Interviewer: The target is a tail protein from a Gammaproteobacteria bacterium.

Target sequence: MTLLDTNSVIRKYLTTASAETNPLIALVGGIANPRIYCPRLPENTILPAVGFFTRGGTSTPYIPDIPTPSVQFDCWAKDSATEKGSVVARNVYRKLYDALQGIQNIKVSIGGVDYYILSAREEVQGQDLVDNEIQNYFRVLTFFEIKVR

Starting minibinder: SEEEALEELYARHDEVYERYHPQMKEIQRELKEVQRERARNPSPATERRERELRRELRELMQRYRREVDRIYRRYLRRQ

Here is the predicted structure of the unmutated complex.
């Protein structure tokens, strides 16, 4: 684990039970095995699930002067016997947004080291992708600015 | 090496991100302005403008995602 890797801090926050994250976690498999992955969904992932990846943060030392990382999130779902995948994907996105938007100074402990999510704010509203390569698969793409220390 | 391949992958992704992300943010800024205007004074003209901006943003994000997906698929195939 890269201790300066913002992806690990963000994942730990999203997969740790709290009032803010519980609704998202419940939608993506529950606390025992929340389906929140970085940088991409594993092949044949059970849906719904979230994939995310940080751009320009401390995990990208090659571009050292990016002061505020941008994190892209894909909220995935597929059609089932009881629910439309597009509706499920949008609901996952709403719960992701609720978990992140406006949080401040959240302590995240990994391996006995404390990190802090200083702030999180949506940069680009979630958009349903209209050109899916796989029939019955849906995703909502969004970008958040998330500052980690 | 595997570390060099991963660094190249991230560099390619960052190039695509930098090409698209400023455009996404500009459209998002315009969309926020129209949304505020509609909250104050709803009209068919501002409703049409909002729909157009939403479409433009979605199309831009779709293109971005397709390019990123291609980069990652090539990398994963070579693993």
């Amino acid at each position: 684990m890269t201790l300066l890797d913002t992806n690990s801090v963000i994942r730990k926050y999203l997969t740790t039970a709290s009032a803010e994250t519980n609704p998202l976690i419940a939608l993506v498999g529950g606390i025992a095995n929340p389906r929140i992955y970085c940088p991409r969904l594993p092949e044949n992932t059970i849906l719904p699930a979230v994939g995310f990846f940080t751009r320009g943060g401390t995990s990208t030392p090659y571009i050292p002067d990016i002061p505020t990382p941008s994190v892209q999130f894909d909220c995935w779902a597929k059609d089932s016997a009881t629910e439309k995948g597009s509706v499920v994907a949008r609901n996952v996105y709403r719960k992701l947004y609720d978990a992140l938007q406006g949080i401040q100074n959240i302590k995240v402990s990994i391996g006995g080291v404390d990190y802090y999510i200083l702030s999180a704010r949506e940069e680009v509203q979630g958009q349903d992708l209209v050109d899916n390569e796989i029939q019955n698969y849906f995703r909502v793409l969004t970008f958040f600015e998330i500052k980690v220390r | 090496s595997e570390e060099e391949a991963l660094e190249e992958l991230y560099a390619r992704h960052d190039e695509v991100y930098e090409r698209y992300h400023p455009q996404m943010k500009e459209i998002q800024r315009e969309l926020k302005e129209v949304q505020r205007e509609r909250a104050r004074n709803p009209s068919p003209a501002t409703e049409r403008r909002e729909r157009e901006l939403r479409r433009e943003l979605r199309e831009l994000m779709q293109r971005y995602r397709r390019e990123v997906d291609r980069i990652y698929r090539r990398y994963l195939r070579r693993q």

Designer: All structures and binding effects here come from prediction, not laboratory measurement.

Interviewer: Summarise the predicted binding consequence of Y17A+Y72W.

Designer: Greatly reduced binding, with no reliable pose. The binder's Tyr17 lies against target Arg55, Ser70 and Phe143 and hydrogen-bonds to Ser70, while its Tyr72 meets target Arg40. Alanine probably leaves a gap, but neither edit is isolated. The starting design remains the running best.

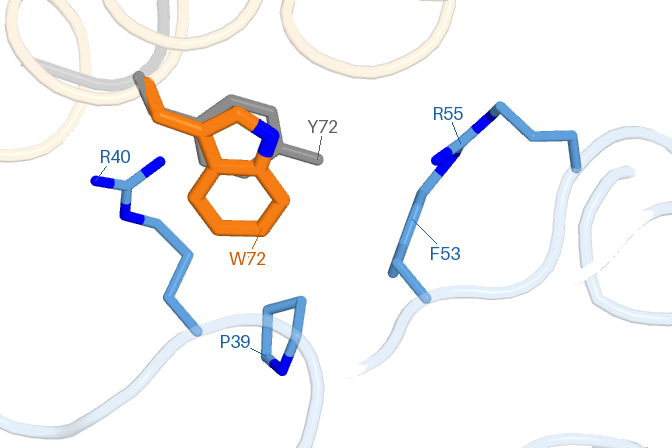
Y72W overlaid on the earlier pose, with the old side chain gray, the new orange, and target Pro39, Arg40, Phe53 and Arg55 blue. Only one of the repeated predictions is pictured each time, with dashes for its possible hydrogen bonds; the text counts only contacts that most of the models share.

Interviewer: True or false: A11V+Q62W+R65Y weakens predicted binding.

Designer: True. Binder position 11 loses target Tyr62, and Trp62 trades a hydrogen bond to the target's Val130 backbone for packing. Binder Tyr65 hydrogen-bonds to target Arg139, but the salt bridges from binder 65 to target Asp74 and from binder Asp69 to Arg139 disappear.

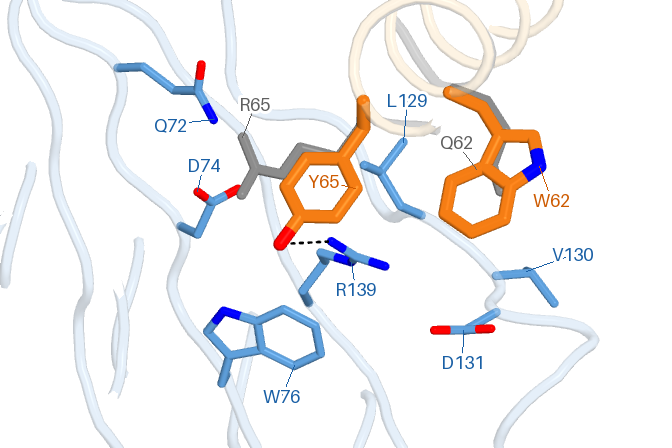
R65Y and Q62W with target Asp74, Leu129, Val130 and Arg139.

Interviewer: Can you tell me how binding shifts, if at all, with Y10M+Y17H?

Designer: The prediction shifts far downward, leaving no dependable pose. Both edits replace binder tyrosines that rest on target phenylalanines, Tyr10 on Phe53 and Tyr17 on Phe143. The smaller, polar histidine may cover Phe143 poorly.

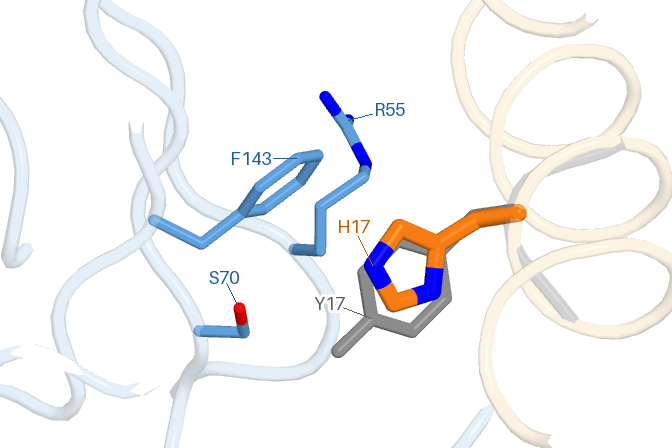
Y17H overlaid on the earlier pose, with target Arg55, Ser70 and Phe143.

Interviewer: Which direction does affinity move with D14T+R65A?

Designer: Sharply upward in the prediction, making this the running best. Binder Thr14 and Ala65 only graze the target, giving up salt bridges to its Arg55 and Asp74. However, binder Arg65 sat close to target Arg139, so relieving that repulsion and crowding may outweigh the losses. The edits' separate shares are unknown.

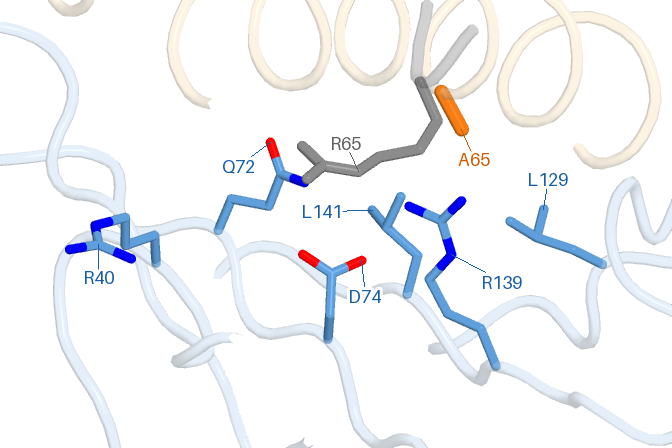
R65A with target Asp74, Leu129, Arg139 and Leu141.

Interviewer: Determine whether predicted binding rises after L6M+Q35R+A65P.

Designer: No, it falls steeply. Binder Met6 and Arg35 make little or no contact. Pro65 packs against target Leu129 and Leu141, but proline lacks the backbone hydrogen a helix needs and may distort the binder's second helix. Neighbouring Tyr64 loses target Leu141, and binder Gln28 loses a hydrogen bond to target Gln125.

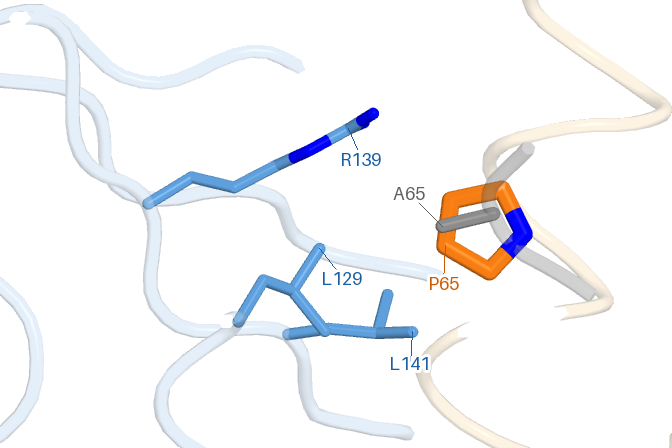
A65P with target Leu129, Arg139 and Leu141.

Interviewer: Summarise the predicted effect of Q28S.

Designer: Enhanced binding, and it becomes the running best. In the binder's first helix, serine keeps glutamine's contact with target Val124 and its bond to the Gln125 backbone, dropping the bond to that side chain. Binder Lys32 and Gln35 gain hydrogen bonds to the target's Glu122 backbone and Gln125, respectively. The shorter residue perhaps lets the helix settle closer.

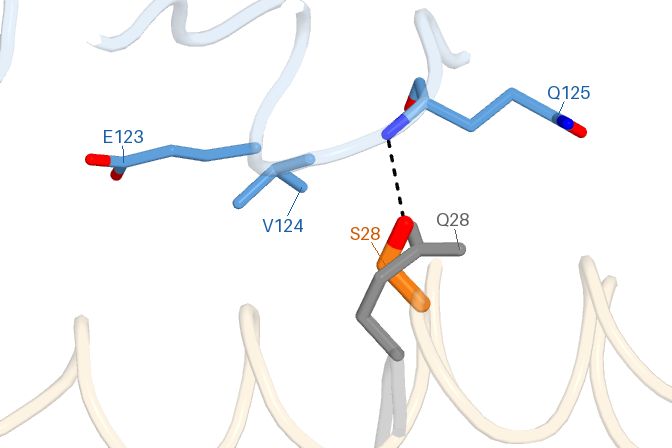
Q28S with target Glu123, Val124 and Gln125.

Interviewer: True or false: E18G+S28A+Q35L weakens predicted binding.

Designer: True. Binder Ala28 retains target Val124 and a backbone bond with Gln125, but lacks serine's hydroxyl, and binder Leu35 loses its hydrogen bond to Gln125. Binder position 18 has no lasting contact either way, though glycine may loosen the helix.

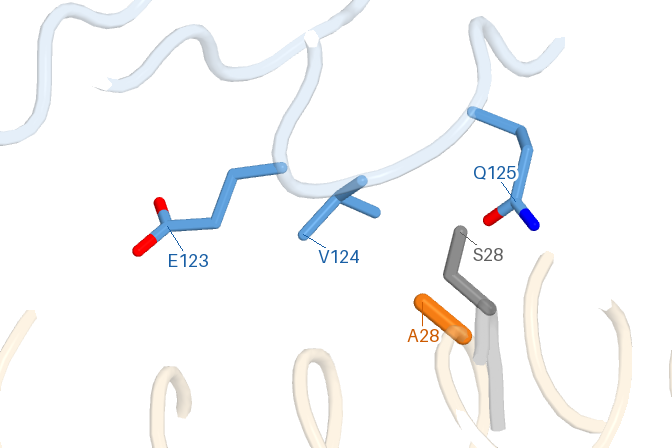
S28A with target Glu123, Val124 and Gln125.

Interviewer: How does binding shift, if at all, with L31F+R58Y+D69E?

Designer: It is predicted to shift downward. Binder Phe31 and Tyr58 turn glancing contacts into packing on target Gln125 and Leu129, and Glu69 preserves the salt bridge to target Arg139. Yet binder Lys32 loses its hydrogen bond, Leu57 leaves target Val124, and Met61 leaves target Phe143. The added bulk may unseat these residues.

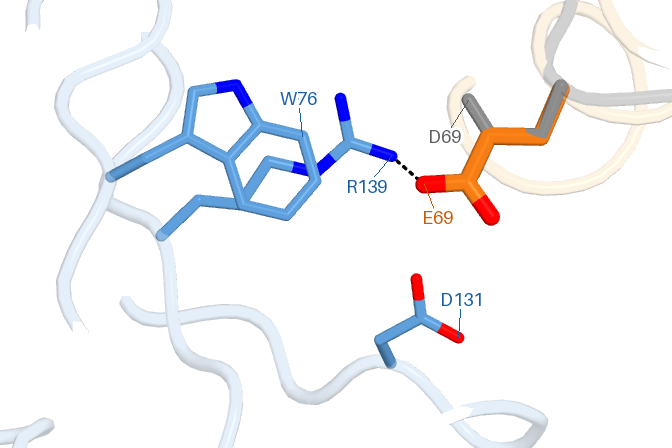
D69E with target Trp76, Asp131 and Arg139.

Interviewer: Which way does affinity move with Y17F+L57M+A65M?

Designer: Downward, by prediction. Binder Phe17 keeps target Phe143 but cannot hydrogen-bond to Ser70, and binder Met57 retains leucine's partners. Binder Met65 presses on target Arg139 and Leu141, while nearby Met61 slips from target Val124 and Phe143 toward Leu129. Crowding at 65 is a plausible cause.

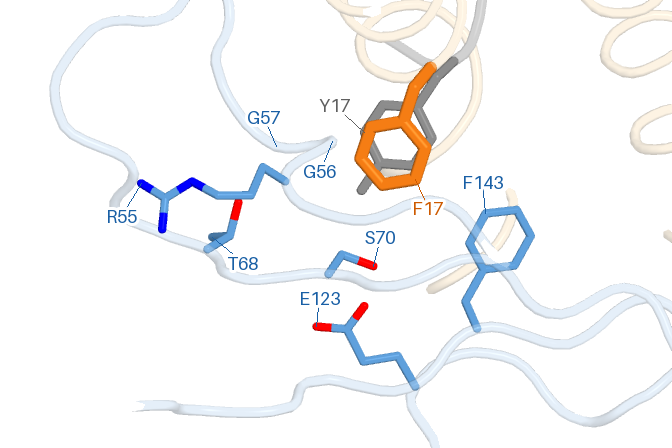
Y17F with target Arg55, Gly56, Ser70 and Phe143.

Interviewer: Determine whether predicted binding rises after Y17L+H21L+Y72W.

Designer: Yes, it rises, and this is now the running best. Both binder leucines rest on target Phe143, shedding hydrogen bonds to Ser70 and Glu123. Binder Lys25 now forms a salt bridge with Glu123, and binder Trp72 covers target Pro39 as well as Arg40. Nonpolar cover seems to suit Phe143, though the edits share the credit. This also points toward Y17A as the problem in the first variant.

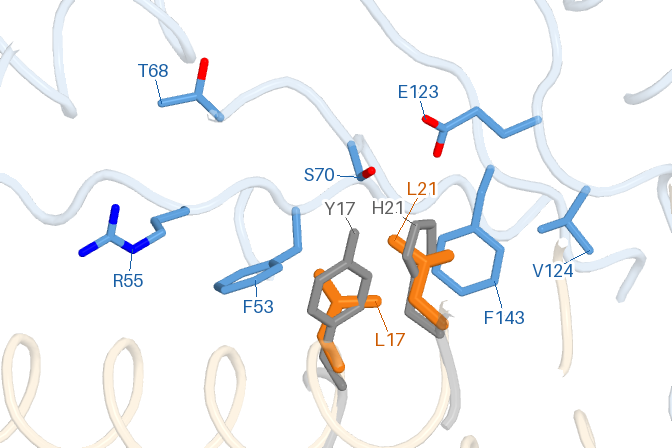
Y17L and H21L with target Ser70, Glu123 and Phe143.

Interviewer: Summarise the predicted consequence of E7A+T14N+K32G.

Designer: Essentially unaltered binding, so the running best stands. Binder Asn14 adds contact with target Phe53 and a bond to the Arg55 backbone, while Gly32 forfeits the bond to target Glu122. These may cancel. Binder position 7 stays out of steady contact.

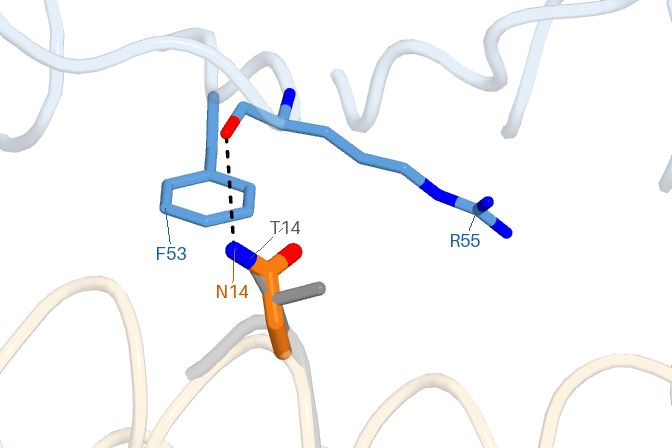
T14N with target Phe53 and Arg55.

Interviewer: True or false: L21M+K25R weakens predicted binding.

Designer: False, it barely shifts. Binder Met21 keeps target Phe143 and also reaches Glu123 and Val124, while binder Arg25 preserves the Glu123 salt bridge. Both edits conserve the chemistry, and the extra reach brings no evident gain.

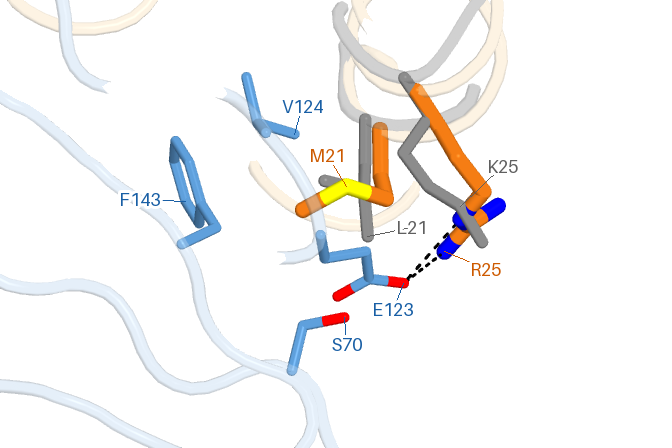
L21M and K25R with target Glu123, Val124 and Phe143.

Interviewer: Can you tell me how binding shifts with L76V?

Designer: The prediction hardly moves. Near the end of the binder's second helix, valine keeps leucine's contact with target Arg40 and adds Pro42 and Glu43. Either nonpolar side chain appears adequate against this loop.

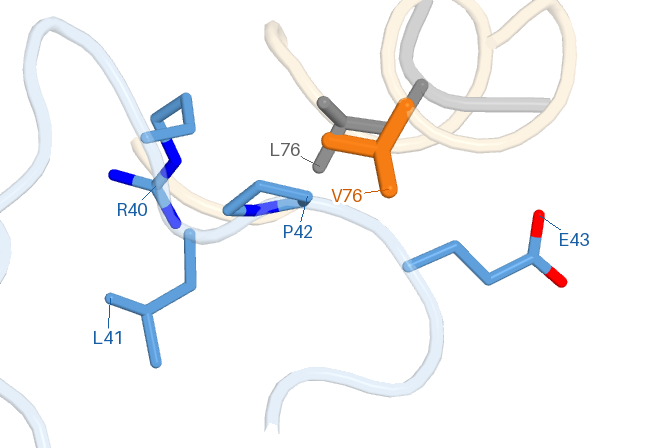
L76V with target Arg40, Pro42 and Glu43.

Interviewer: Which direction does predicted affinity move with Y10V?

Designer: It stays about level. Binder Tyr10 spans target Pro39, Phe53, Gly56 and Gly57, whereas valine touches only Phe53. The ring's wider footprint seems dispensable.

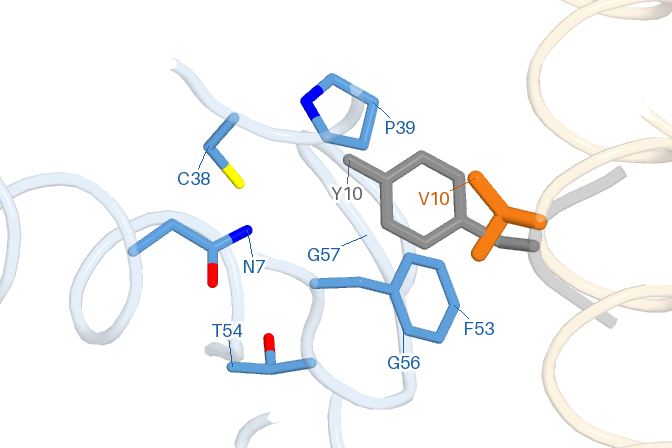
Y10V with target Pro39, Phe53, Gly56 and Gly57.

Interviewer: Determine whether predicted binding rises after L21F.

Designer: No, it stays roughly flat. Binder Phe21 keeps target Phe143 and adds Ser70, Glu123 and Val124. Meanwhile, binder Lys25 stops packing on Glu123 and approaches the positive target Arg121, perhaps offsetting the gain.

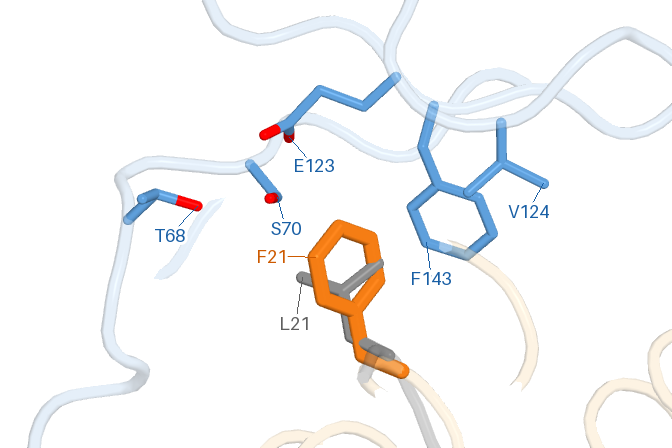
L21F with target Ser70, Glu123, Val124 and Phe143.

Interviewer: Summarise the predicted effect of S28I+D69R+L76D.

Designer: Reduced binding. Binder Arg69 swaps salt bridges with target Arg40 and Arg139 for one with Asp131, and puts its positive charge beside Arg139. Binder Asp76 pairs with Arg40, evidently without compensating. Binder Ile28 loses the bond to the target's Gln125 backbone, and the hydrogen bonds from binder Lys32 and Gln35 vanish too.

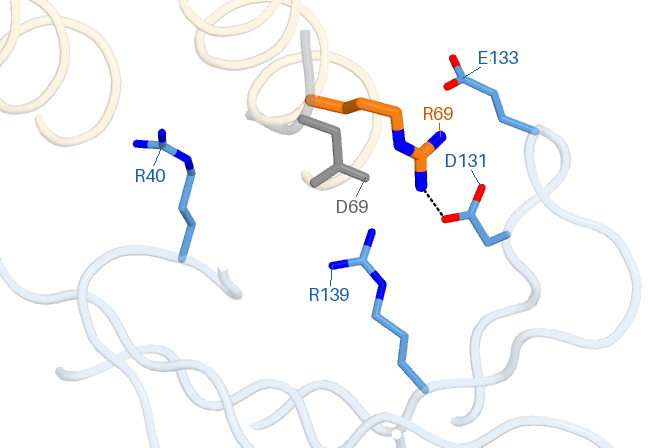
D69R with target Arg40, Asp131, Glu133 and Arg139.

Interviewer: True or false: L21N+K25H+D69Q weakens predicted binding.

Designer: True. Binder Asn21 abandons target Phe143 for a hydrogen bond to Ser70, and binder His25 loses the salt bridge to target Glu123. Binder Gln69 bonds to target Glu133 instead of the two arginines. Neutral polar groups seem poor substitutes for nonpolar cover and paired charges.

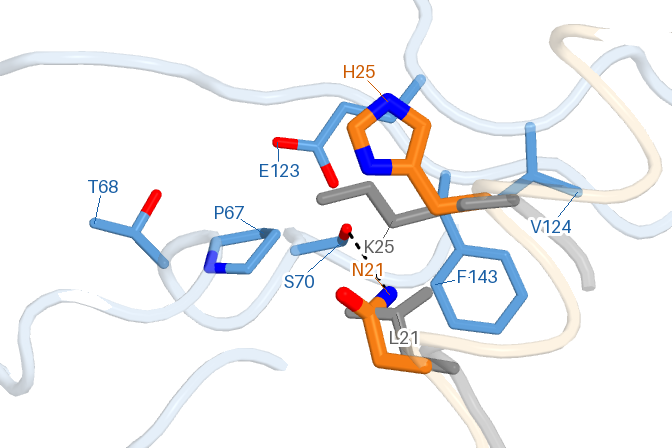
L21N and K25H with target Ser70, Glu123 and Phe143.

Interviewer: How does binding shift, if at all, with K25R+A65S?

Designer: No real shift is predicted. Binder Arg25 keeps its salt bridge to target Glu123 and adds a hydrogen bond to Ser70, while binder Ser65, still small, bonds to target Arg139. Possibly balancing these gains, binder Arg58 leaves target Asp128, and Gln62 loses its bond to the target's Val130 backbone.

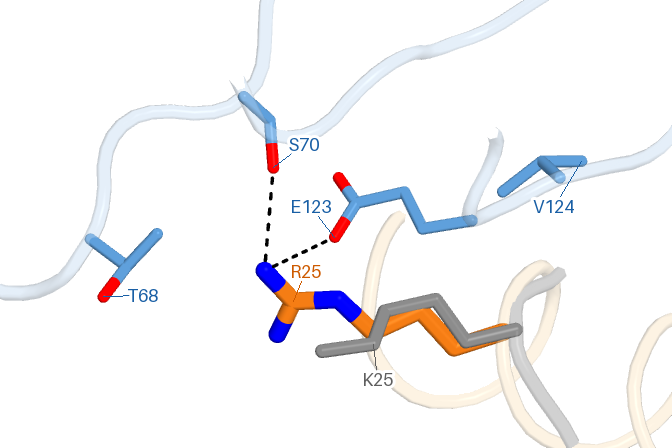
K25R with target Ser70, Glu123 and Val124.

Interviewer: Which design is best overall?

Designer: The one carrying D14T+Y17L+H21L+Q28S+R65A+Y72W. It is predicted to bind far better than the start, with a confidently modelled interface.

Final sequence: SEEEALEELYARHTEVLERYLPQMKEISRELKEVQRERARNPSPATERRERELRRELRELMQRYAREVDRIWRRYLRRQ

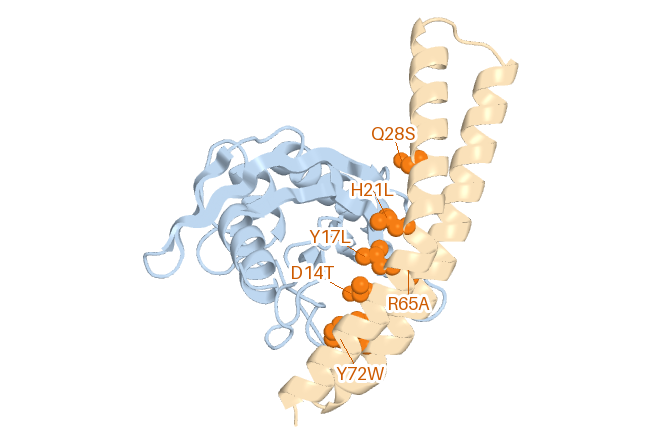
The final complex, with the target pale blue, the binder pale orange and side chains changed from the start as orange spheres.

Interviewer: What does this target want from a binder?

Designer: The predictions favor nonpolar cover over target Phe143, Val124 and Leu141, supplied by binder Leu17, Leu21, Met24, Leu57, Met61 and Tyr64. Methionine or phenylalanine also serves at 21. At the other end, binder Trp72 covers target Pro39 and Arg40, and positions 10 and 76 tolerate valine.

Around that core, they favor binder lysine or arginine at 25 facing target Glu123, aspartate at 69 facing target Arg40 and Arg139, and a neutral polar residue at 14. Small side chains do best in two places: serine at 28, by the target's Gln125 backbone, and alanine or serine at 65, beside target Arg139.

They disfavor bulk or proline at binder position 65, positive charge near target Arg139, and alanine or histidine at binder position 17, although these lessons come from combined edits. Extra contacts often bring no predicted gain, especially when established ones are lost.